# Fitting a helical minibinder to the strands of a Pseudomonas lectin domain

An exposed protein surface poses a mixed chemical problem. Its nonpolar groups are best covered, while its charged and polar groups must either keep their water or find new partners. The site considered here, on a calcium-mediated lectin domain-containing protein from Pseudomonas, set both kinds side by side across several strands and loops.

The target sequence was: MSEHSGLLLSNGYLAVGIGNSFFVSEDLTVIHTSQLLRIEAPGTGNSAGKFIITVNNPGNGGTAIPVGPGNPSQLTYERYGYPTRHAGSGSITFVWDPTRKTLDATFEAVLVPVAQYPAVKLTDGAIRYFE

The 70-residue starting minibinder was: SEEERAELKRRLFRRFLRALDRASRKPNARERIRKVIKANPRFEALVEIVGDDMTPEELDALSERYLAQV

This is the structural model for those sequences.
């Protein structure tokens, strides 16, 4: 089945523990330039919201990169009807293969409290992407 | 208990992550990943409905059988 037949196939996944639950996306958008790695992962099925992860000047990766204000990586969680959440701390380790255009990453983070919503741990984050 | 329920959910999630990792390493990874992800809502529903009545071993056995069907 070619991808031009209108049949949607997964291009990878993002999965992460969020508090005492978990989030899954199978519909990733990944942009990798010399200046920016951007990963957008809207939730699928019962997973509400969208994760956005960025890395400034990413290179091909290989070592852990800190996440949060003042760090090369930012992580955002958006959910309709809720305040946007931002990671205040965390880490991402990725490998980008520019020949195959594949991404492998692991991550963890802590979302900063906002309004009445307490801090939330993001645990065991895993990303696989391929084109 | 709340603690036991949380531990069961983490255990289920890690099995789900292992299934995704295995799927991503096989031929037809795109279709295999999609099948694993489509199984996820059923695992969540099972834990919410019967998690407190189920041992970790029973949950492992059920989740493995279910993932093998996908």
């Amino acid at each position: 089945m070619s991808e031009h037949s209108g049949l949607l196939l997964s291009n990878g996944y993002l999965a992460v523990g969020i508090g005492n639950s978990f989030f899954v996306s199978e519909d990733l958008t990944v942009i990798h330039t010399s200046q920016l790695l951007r990963i957008e992962a809207p939730g699928t099925g019962n997973s509400a919201g969208k994760f956005i992860i960025t890395v400034n000047n990413p290179g091909n990766g290989g070592t852990a990169i800190p996440v949060g204000p003042g760090n090369p990586s930012q992580l955002t969680y958006e959910r309709y009807g809720y305040p946007t959440r931002h990671a205040g701390s965390g880490s991402i380790t990725f490998v980008w293969d520019p020949t195959r255009k594949t991404l492998d990453a692991t991550f963890e983070a802590v979302l900063v409290p906002v309004a009445q919503y307490p801090a939330v741990k993001l645990t065991d984050g895993a990303i696989r992407y391929f084109e | 208990s709340e603690e036991e329920r949380a531990e069961l959910k983490r255990r289920l999630f890690r099995r789900f992550l292992r299934a995704l990792d295995r799927a991503s390493r096989k031929p037809n990874a795109r279709e295999r990943i999609r099948k694993v992800i489509k199984a996820n809502p059923r695992f969540e529903a099972l834990v919410e409905i019967v998690g407190d009545d189920m041992t970790p071993e029973e949950l492992d056995a059920l989740s493995e059988r279910y993932l093998a069907q996908v």

All structures and changes in binding were computed, not measured in the laboratory. Each design was made from the running best and compared with it.

## The contact faces of helices 1 and 2

The first design, A6L/F13I/F16D, underperformed the start in silico by a wide margin. All three changes lay in helix 1, where binder F13 had rested against target A15, V16, G17 and F22, binder F16 had covered target V24, and binder A6 had only grazed target N20. The variant could not be placed reliably on the target, so its contacts were unknown. Losing two aromatic rings and bringing a charge to a nonpolar patch were plausible causes, though their effects could not be separated.

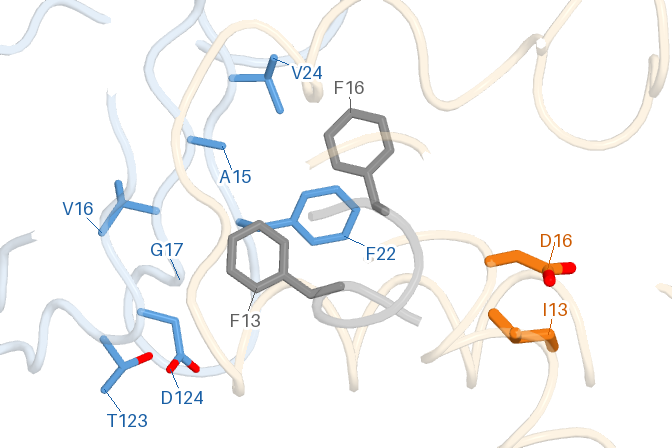
Binder F13I/F16D laid onto the earlier pose near target A15, V16, G17, F22 and V24, with old side chains gray, new ones orange and target residues blue. In every panel, a dashed line is a polar contact in that particular model; the text follows the consensus of the predictions, so the two can differ.

R10I/S24D, also in helix 1, greatly underperformed the starting design. Binder R10 had made only a glancing contact with target N20, whereas binder S24 had lain against target R128 and hydrogen-bonded to it. An aspartate might seem a natural partner for that arginine, but no dependable complex emerged. A carboxylate is costly to strip of water and may have lacked the geometry for a salt bridge, although R10I could also have contributed.

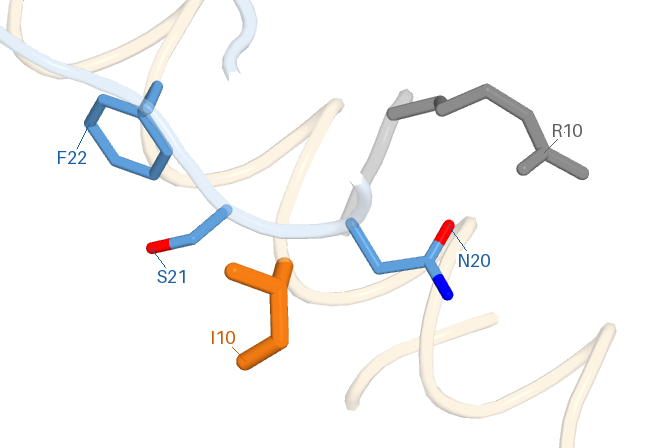
Binder R10I laid onto the earlier pose beside target N20, S21 and F22.

With L17S/L20S, the binder fell far below the running best in silico. These leucines occupied successive turns of helix 1, with L17 against target D124 and L20 against target Y13. Serine is too short and polar to replace such surfaces, and it favors a helix less than leucine does. Either effect could explain why the variant had no convincing position on the target.

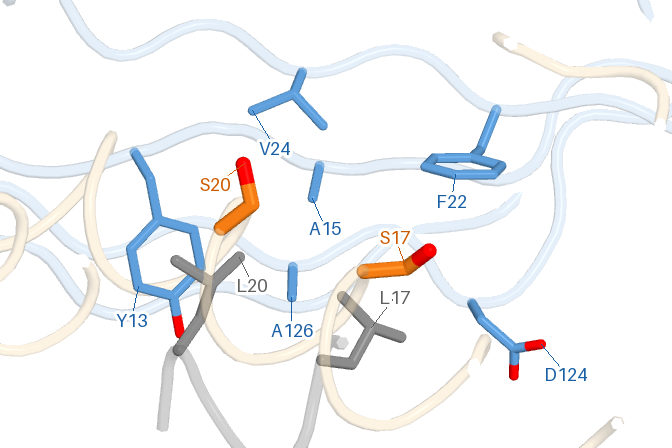
Binder L17S/L20S laid onto the earlier pose near target Y13, A15, D124 and A126.

F16H/D21S/R34K underperformed severely. In helix 1, binder F16 had contacted target V24 and binder D21 had formed a salt bridge with target R128. In helix 2, binder R34 had paired with target E26 and hydrogen-bonded to the backbone of target L8. The changes made a ring more polar, removed a negative charge and reduced hydrogen-bonding capacity. With the resulting arrangement uncertain, none could be singled out.

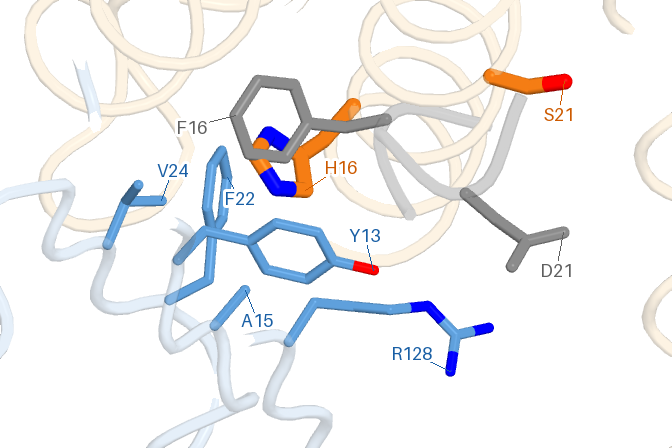
Binder F16H/D21S laid onto the earlier pose near target Y13, F22, V24 and R128.

The pair F13K/I37Q heavily underperformed the start, which remained the running best. Binder F13 had covered the patch around target G17 and F22, while binder I37 on helix 2 had lain across target V24 and E26. No trustworthy complex was predicted. Placing charged or polar groups where hydrocarbon had met the strands probably made those surfaces harder to bury.

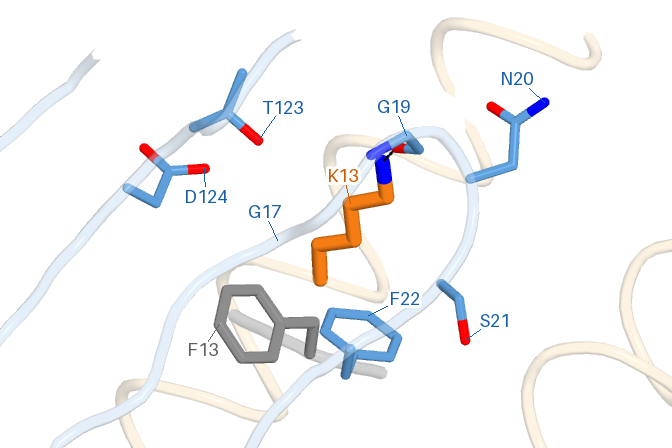
Binder F13K with target G17, N20, F22 and D124.

## The rim around target F22

P41Q outperformed the start in silico and became the running best. Binder P41, in helix 2, had brushed target N46, and the glutamine lightly touched T44 and G45 in the same target loop. Elsewhere, binder F13, F16 and A29 gained contacts with target D124, F22 and F130, respectively, while binder I33 lost target S10. Proline cannot donate a backbone hydrogen bond, so replacing it may have let the helix settle more favorably. That seemed likelier than a direct gain from such light contact with the loop.

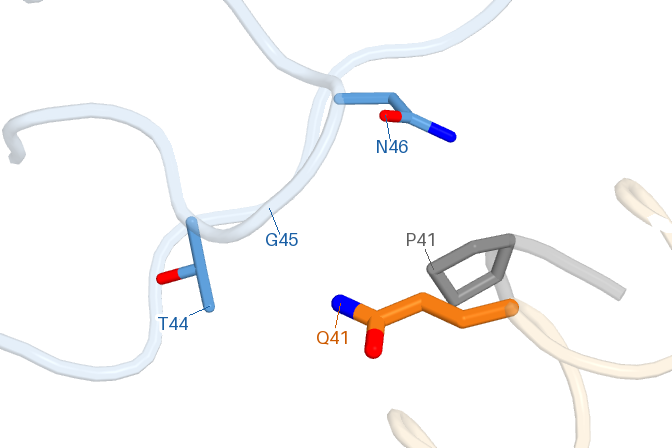
Binder P41Q beside target T44, G45 and N46.

K9G/N40Y performed about level with the running best and was not kept. Binder K9 in helix 1 had skimmed target N20, and the glycine only skimmed target F22. On helix 2, binder Y40 also made little contact with F22. Binder R14 gained contact with target D124, and binder Q41 hydrogen-bonded to the backbone of target T44, but binder F13, F16 and I33 drew away from target D124, F22 and G12, respectively. The gains and losses may have cancelled.

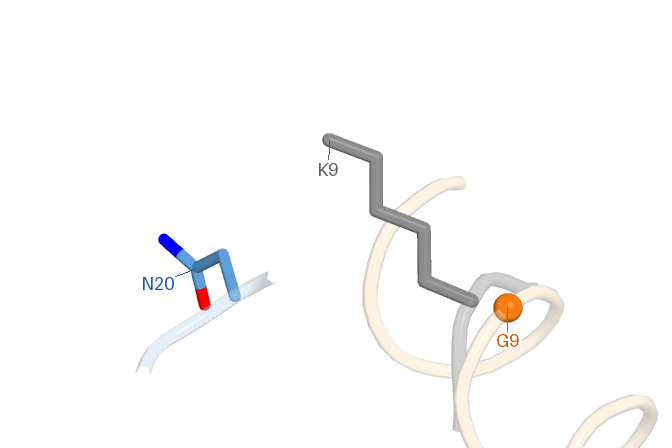
Binder K9G near target N20.

K9G/E44A/L67M outperformed the running best, and all three changes were carried forward. Binder K9 had been marginally in touch with target N20, as had binder E44 on helix 2 with target F22 and N46. Neither replacement held a steady contact, and binder position 67 in helix 3 had none before or after. Binder R14 closed against target D124, while binder F16 and I33 lost contact with target F22 and G12. These shifts did not clearly explain the gain.

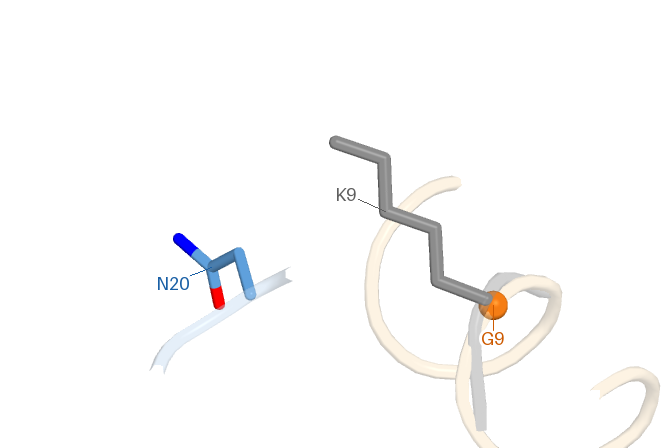
Binder K9G shown with target N20.

## The strand surface from target A15 to E26

F13Q/I37N underperformed by a large margin in silico. Binder F13 had by now spanned target A15, V16, G17, F22 and D124, and binder I37 still met target V24 and E26. The variant had no well-defined binding position. Amides need hydrogen-bond partners when buried, and the nonpolar parts of this surface probably offered too few.

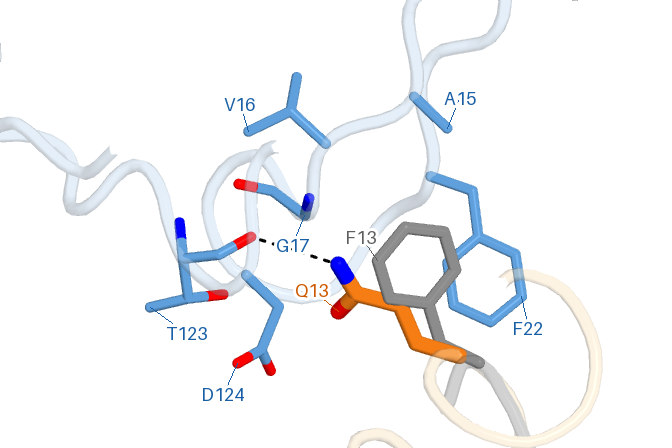
Binder F13Q facing target A15, V16, G17, F22 and D124.

The single change F13T also left the design far behind the running best. The phenylalanine had stretched from target F22 to D124, and without it the binder could not be positioned with confidence. This design isolated position 13. A glycine such as target G17 leaves a low spot on a strand, which a broad, flat ring could presumably cover better than a short, branched threonine. The earlier designs with isoleucine, lysine and glutamine were consistent with that reading.

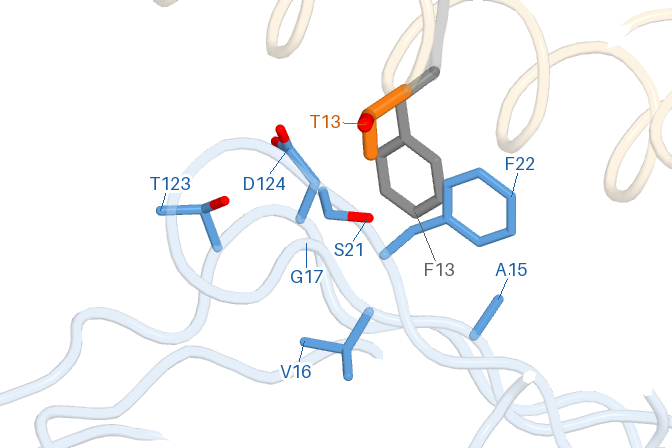
Binder F13T facing target A15, G17, F22 and D124.

N28E/N40Y outperformed the running best in silico and replaced it. Binder position 28, in the loop between helices 1 and 2, made no lasting contact with either side chain. Binder N40 had by this stage only grazed target F22, whereas Y40 lay against it. Binder Q41 also reached F22 and hydrogen-bonded to the backbone of target T44, binder I33 regained target G12, and binder F16 lost its packing against target V24. Aromatic contact with F22 was a plausible benefit, but N40Y was never tested alone and had brought no gain in K9G/N40Y.

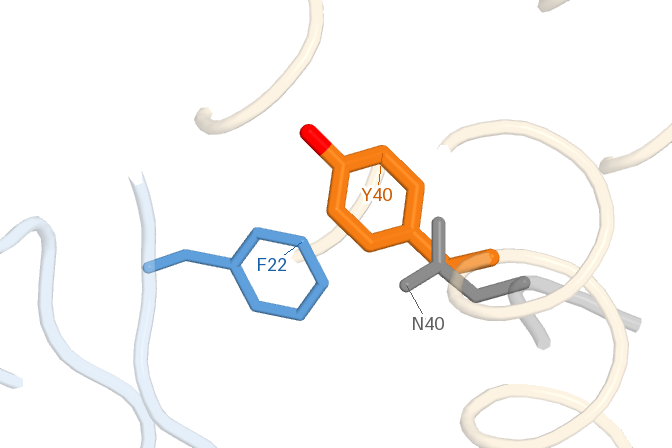
Binder N40Y beside target F22.

F16D/D21K/I37V sharply underperformed the new running best. Binder F16 had retained only light contact with target A15 and V24, as had binder D21 with target Y13, while binder I37 remained seated on target V24 and E26. No reliable new contacts could be read. Possible causes included a carboxylate near nonpolar groups, a positive charge near target R128, and valine's shorter reach.

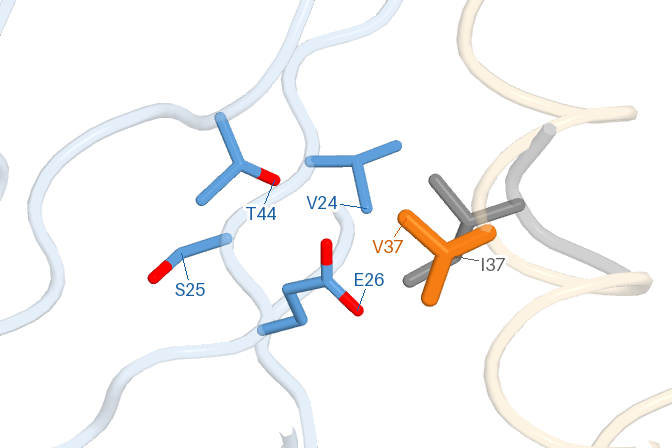
Binder I37V near target V24, S25, E26 and T44.

## The start of helix 2, between target E26 and F130

I33Y/Y40M roughly matched the running best in silico and was set aside. Binder I33 had contacted target G12, Y13 and F130. The tyrosine kept these, added target E26 and hydrogen-bonded to the backbones of G12 and E26, while binder M40 preserved the contact with target F22. Salt bridges also appeared from binder R25 to target D104 and from binder R30 and R34 to target D27. The added polar contacts brought no net advantage, perhaps because they only repaid the cost of displacing water.

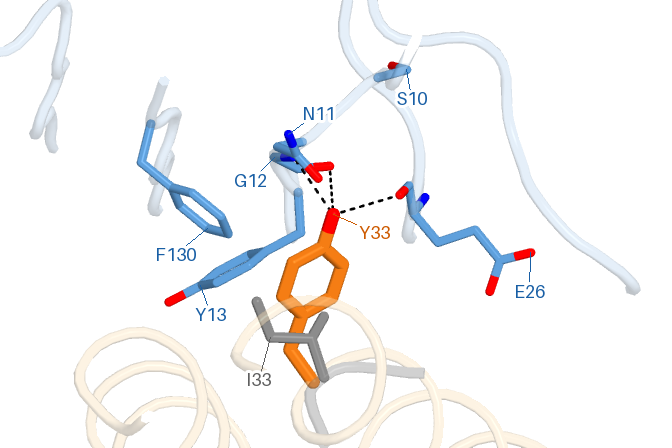
Binder I33Y among target G12, Y13, E26 and F130.

R30M/R34M/I37K underperformed drastically. Binder R30 had lain along target L9, S10 and F130, hydrogen-bonding to the backbones of target S10 and E131. Binder R34 had leaned on target E26, and binder I37 on target V24 and E26. The variant's placement was uncertain. Methionine could not reproduce arginine's side-chain hydrogen bonds, and lysine, though complementary to E26, may have been unwelcome beside V24.

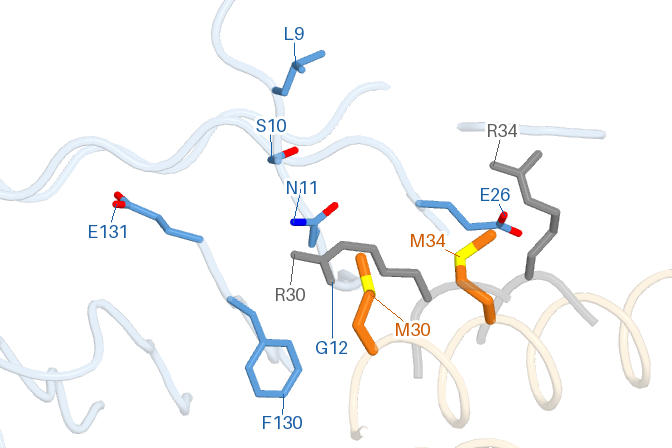
Binder R30M/R34M near target L9, S10, E26, F130 and E131.

For R34K/I37N, performance in silico was again far below the running best. Binder K34 still contacted target E26, and binder N37 still met target V24 and E26, even adding a hydrogen bond to E26. Binder F16 regained target V24, while binder Q41 lost its bond to target T44. These contacts alone did not explain so large a drop. Asparagine may have touched the same residues while burying less nonpolar surface, although R34K could have shared the blame.

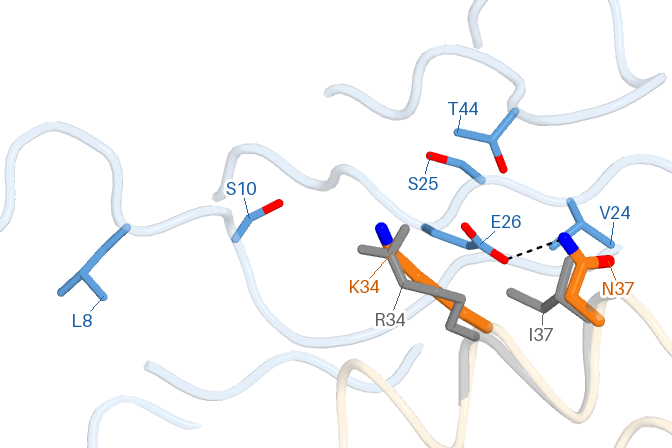
Binder R34K/I37N near target L8, V24, E26 and T44.

## The outer scaffold and the edge at target R128

V50E/P56L outperformed the running best and was carried forward. Neither binder position 50 in helix 2 nor position 56 in helix 3 kept in contact with the target, before or after, so the contacts offered no explanation. Glutamate and leucine generally suit helices better than valine and proline, and the pair may have steadied the fold.

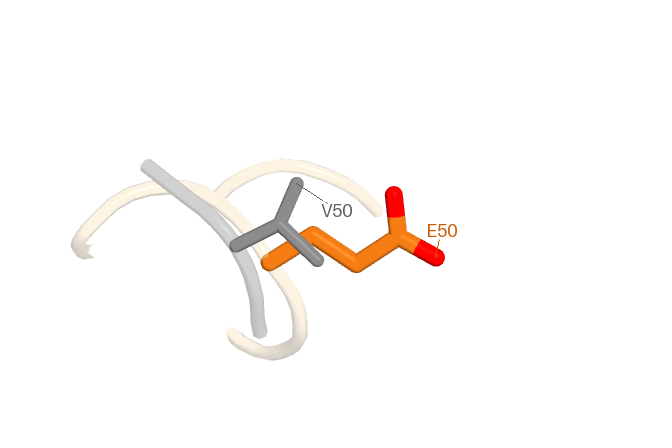
Binder V50E, with no target residue close enough to be drawn.

S24V/S63F outperformed that design in silico and was retained. In helix 1, binder V24 gave up the serine's hydrogen bond to target R128, but stayed against that residue and also reached target F130, which binder A29 no longer contacted. Binder position 63 in helix 3 remained without a steady partner. Valine may have suited the aromatic ring and the arginine's hydrocarbon stem, a reading also consistent with the earlier R10I/S24D result, but a contribution from S63F could not be excluded.

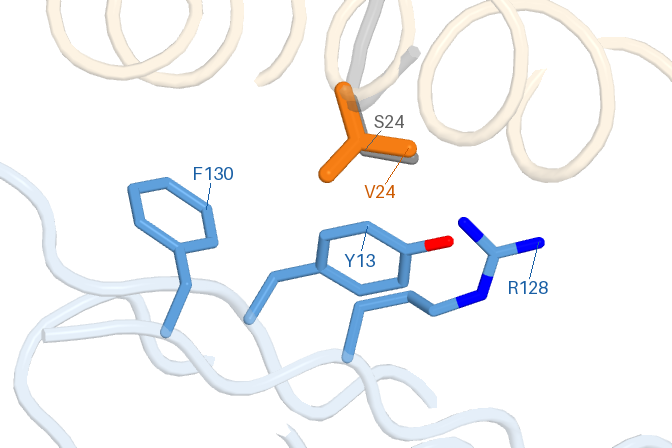
Binder S24V beside target Y13, R128 and F130.

## The interface as a whole

This last design was the overall best and far outperformed the start in silico, with a confidently predicted interface. It carried K9G/S24V/N28E/N40Y/P41Q/E44A/V50E/P56L/S63F/L67M.

Its sequence was: SEEERAELGRRLFRRFLRALDRAVRKPEARERIRKVIKAYQRFAALVEIEGDDMTLEELDALFERYMAQV

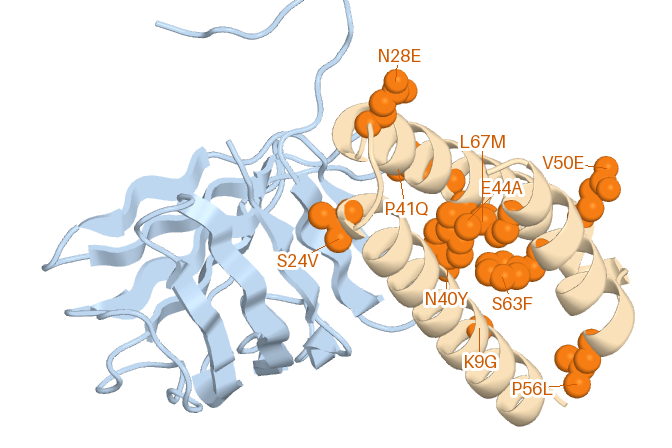
The final complex, with the target pale blue, the binder pale orange and side chains that differ from the start as orange spheres.

The predictions favored a nonpolar center laid across the target's strands. The clearest preference was for binder F13 over target A15, V16, G17 and F22. Binder L17 covered target D124 and A126, binder L20 met target Y13, and binder I37 met target V24 and E26. Every design that made these positions smaller or more polar underperformed greatly, although only position 13 was tested alone. Designs with polar replacements for binder F16 fared likewise.

Around that center, the favored design kept salt bridges from binder R14 to target D124 and from binder D21 to target R128, with binder R30 bonding to target backbone and binder R34 against target E26. Bulky side chains suited binder positions 33 and 40, where isoleucine with tyrosine and tyrosine with methionine performed similarly. The predictions also preferred glutamine to proline at binder position 41 and, less certainly, a small nonpolar residue at position 24. Above all, they argued against trading the central hydrophobic side chains for charged or polar ones, even where a new hydrogen bond could form.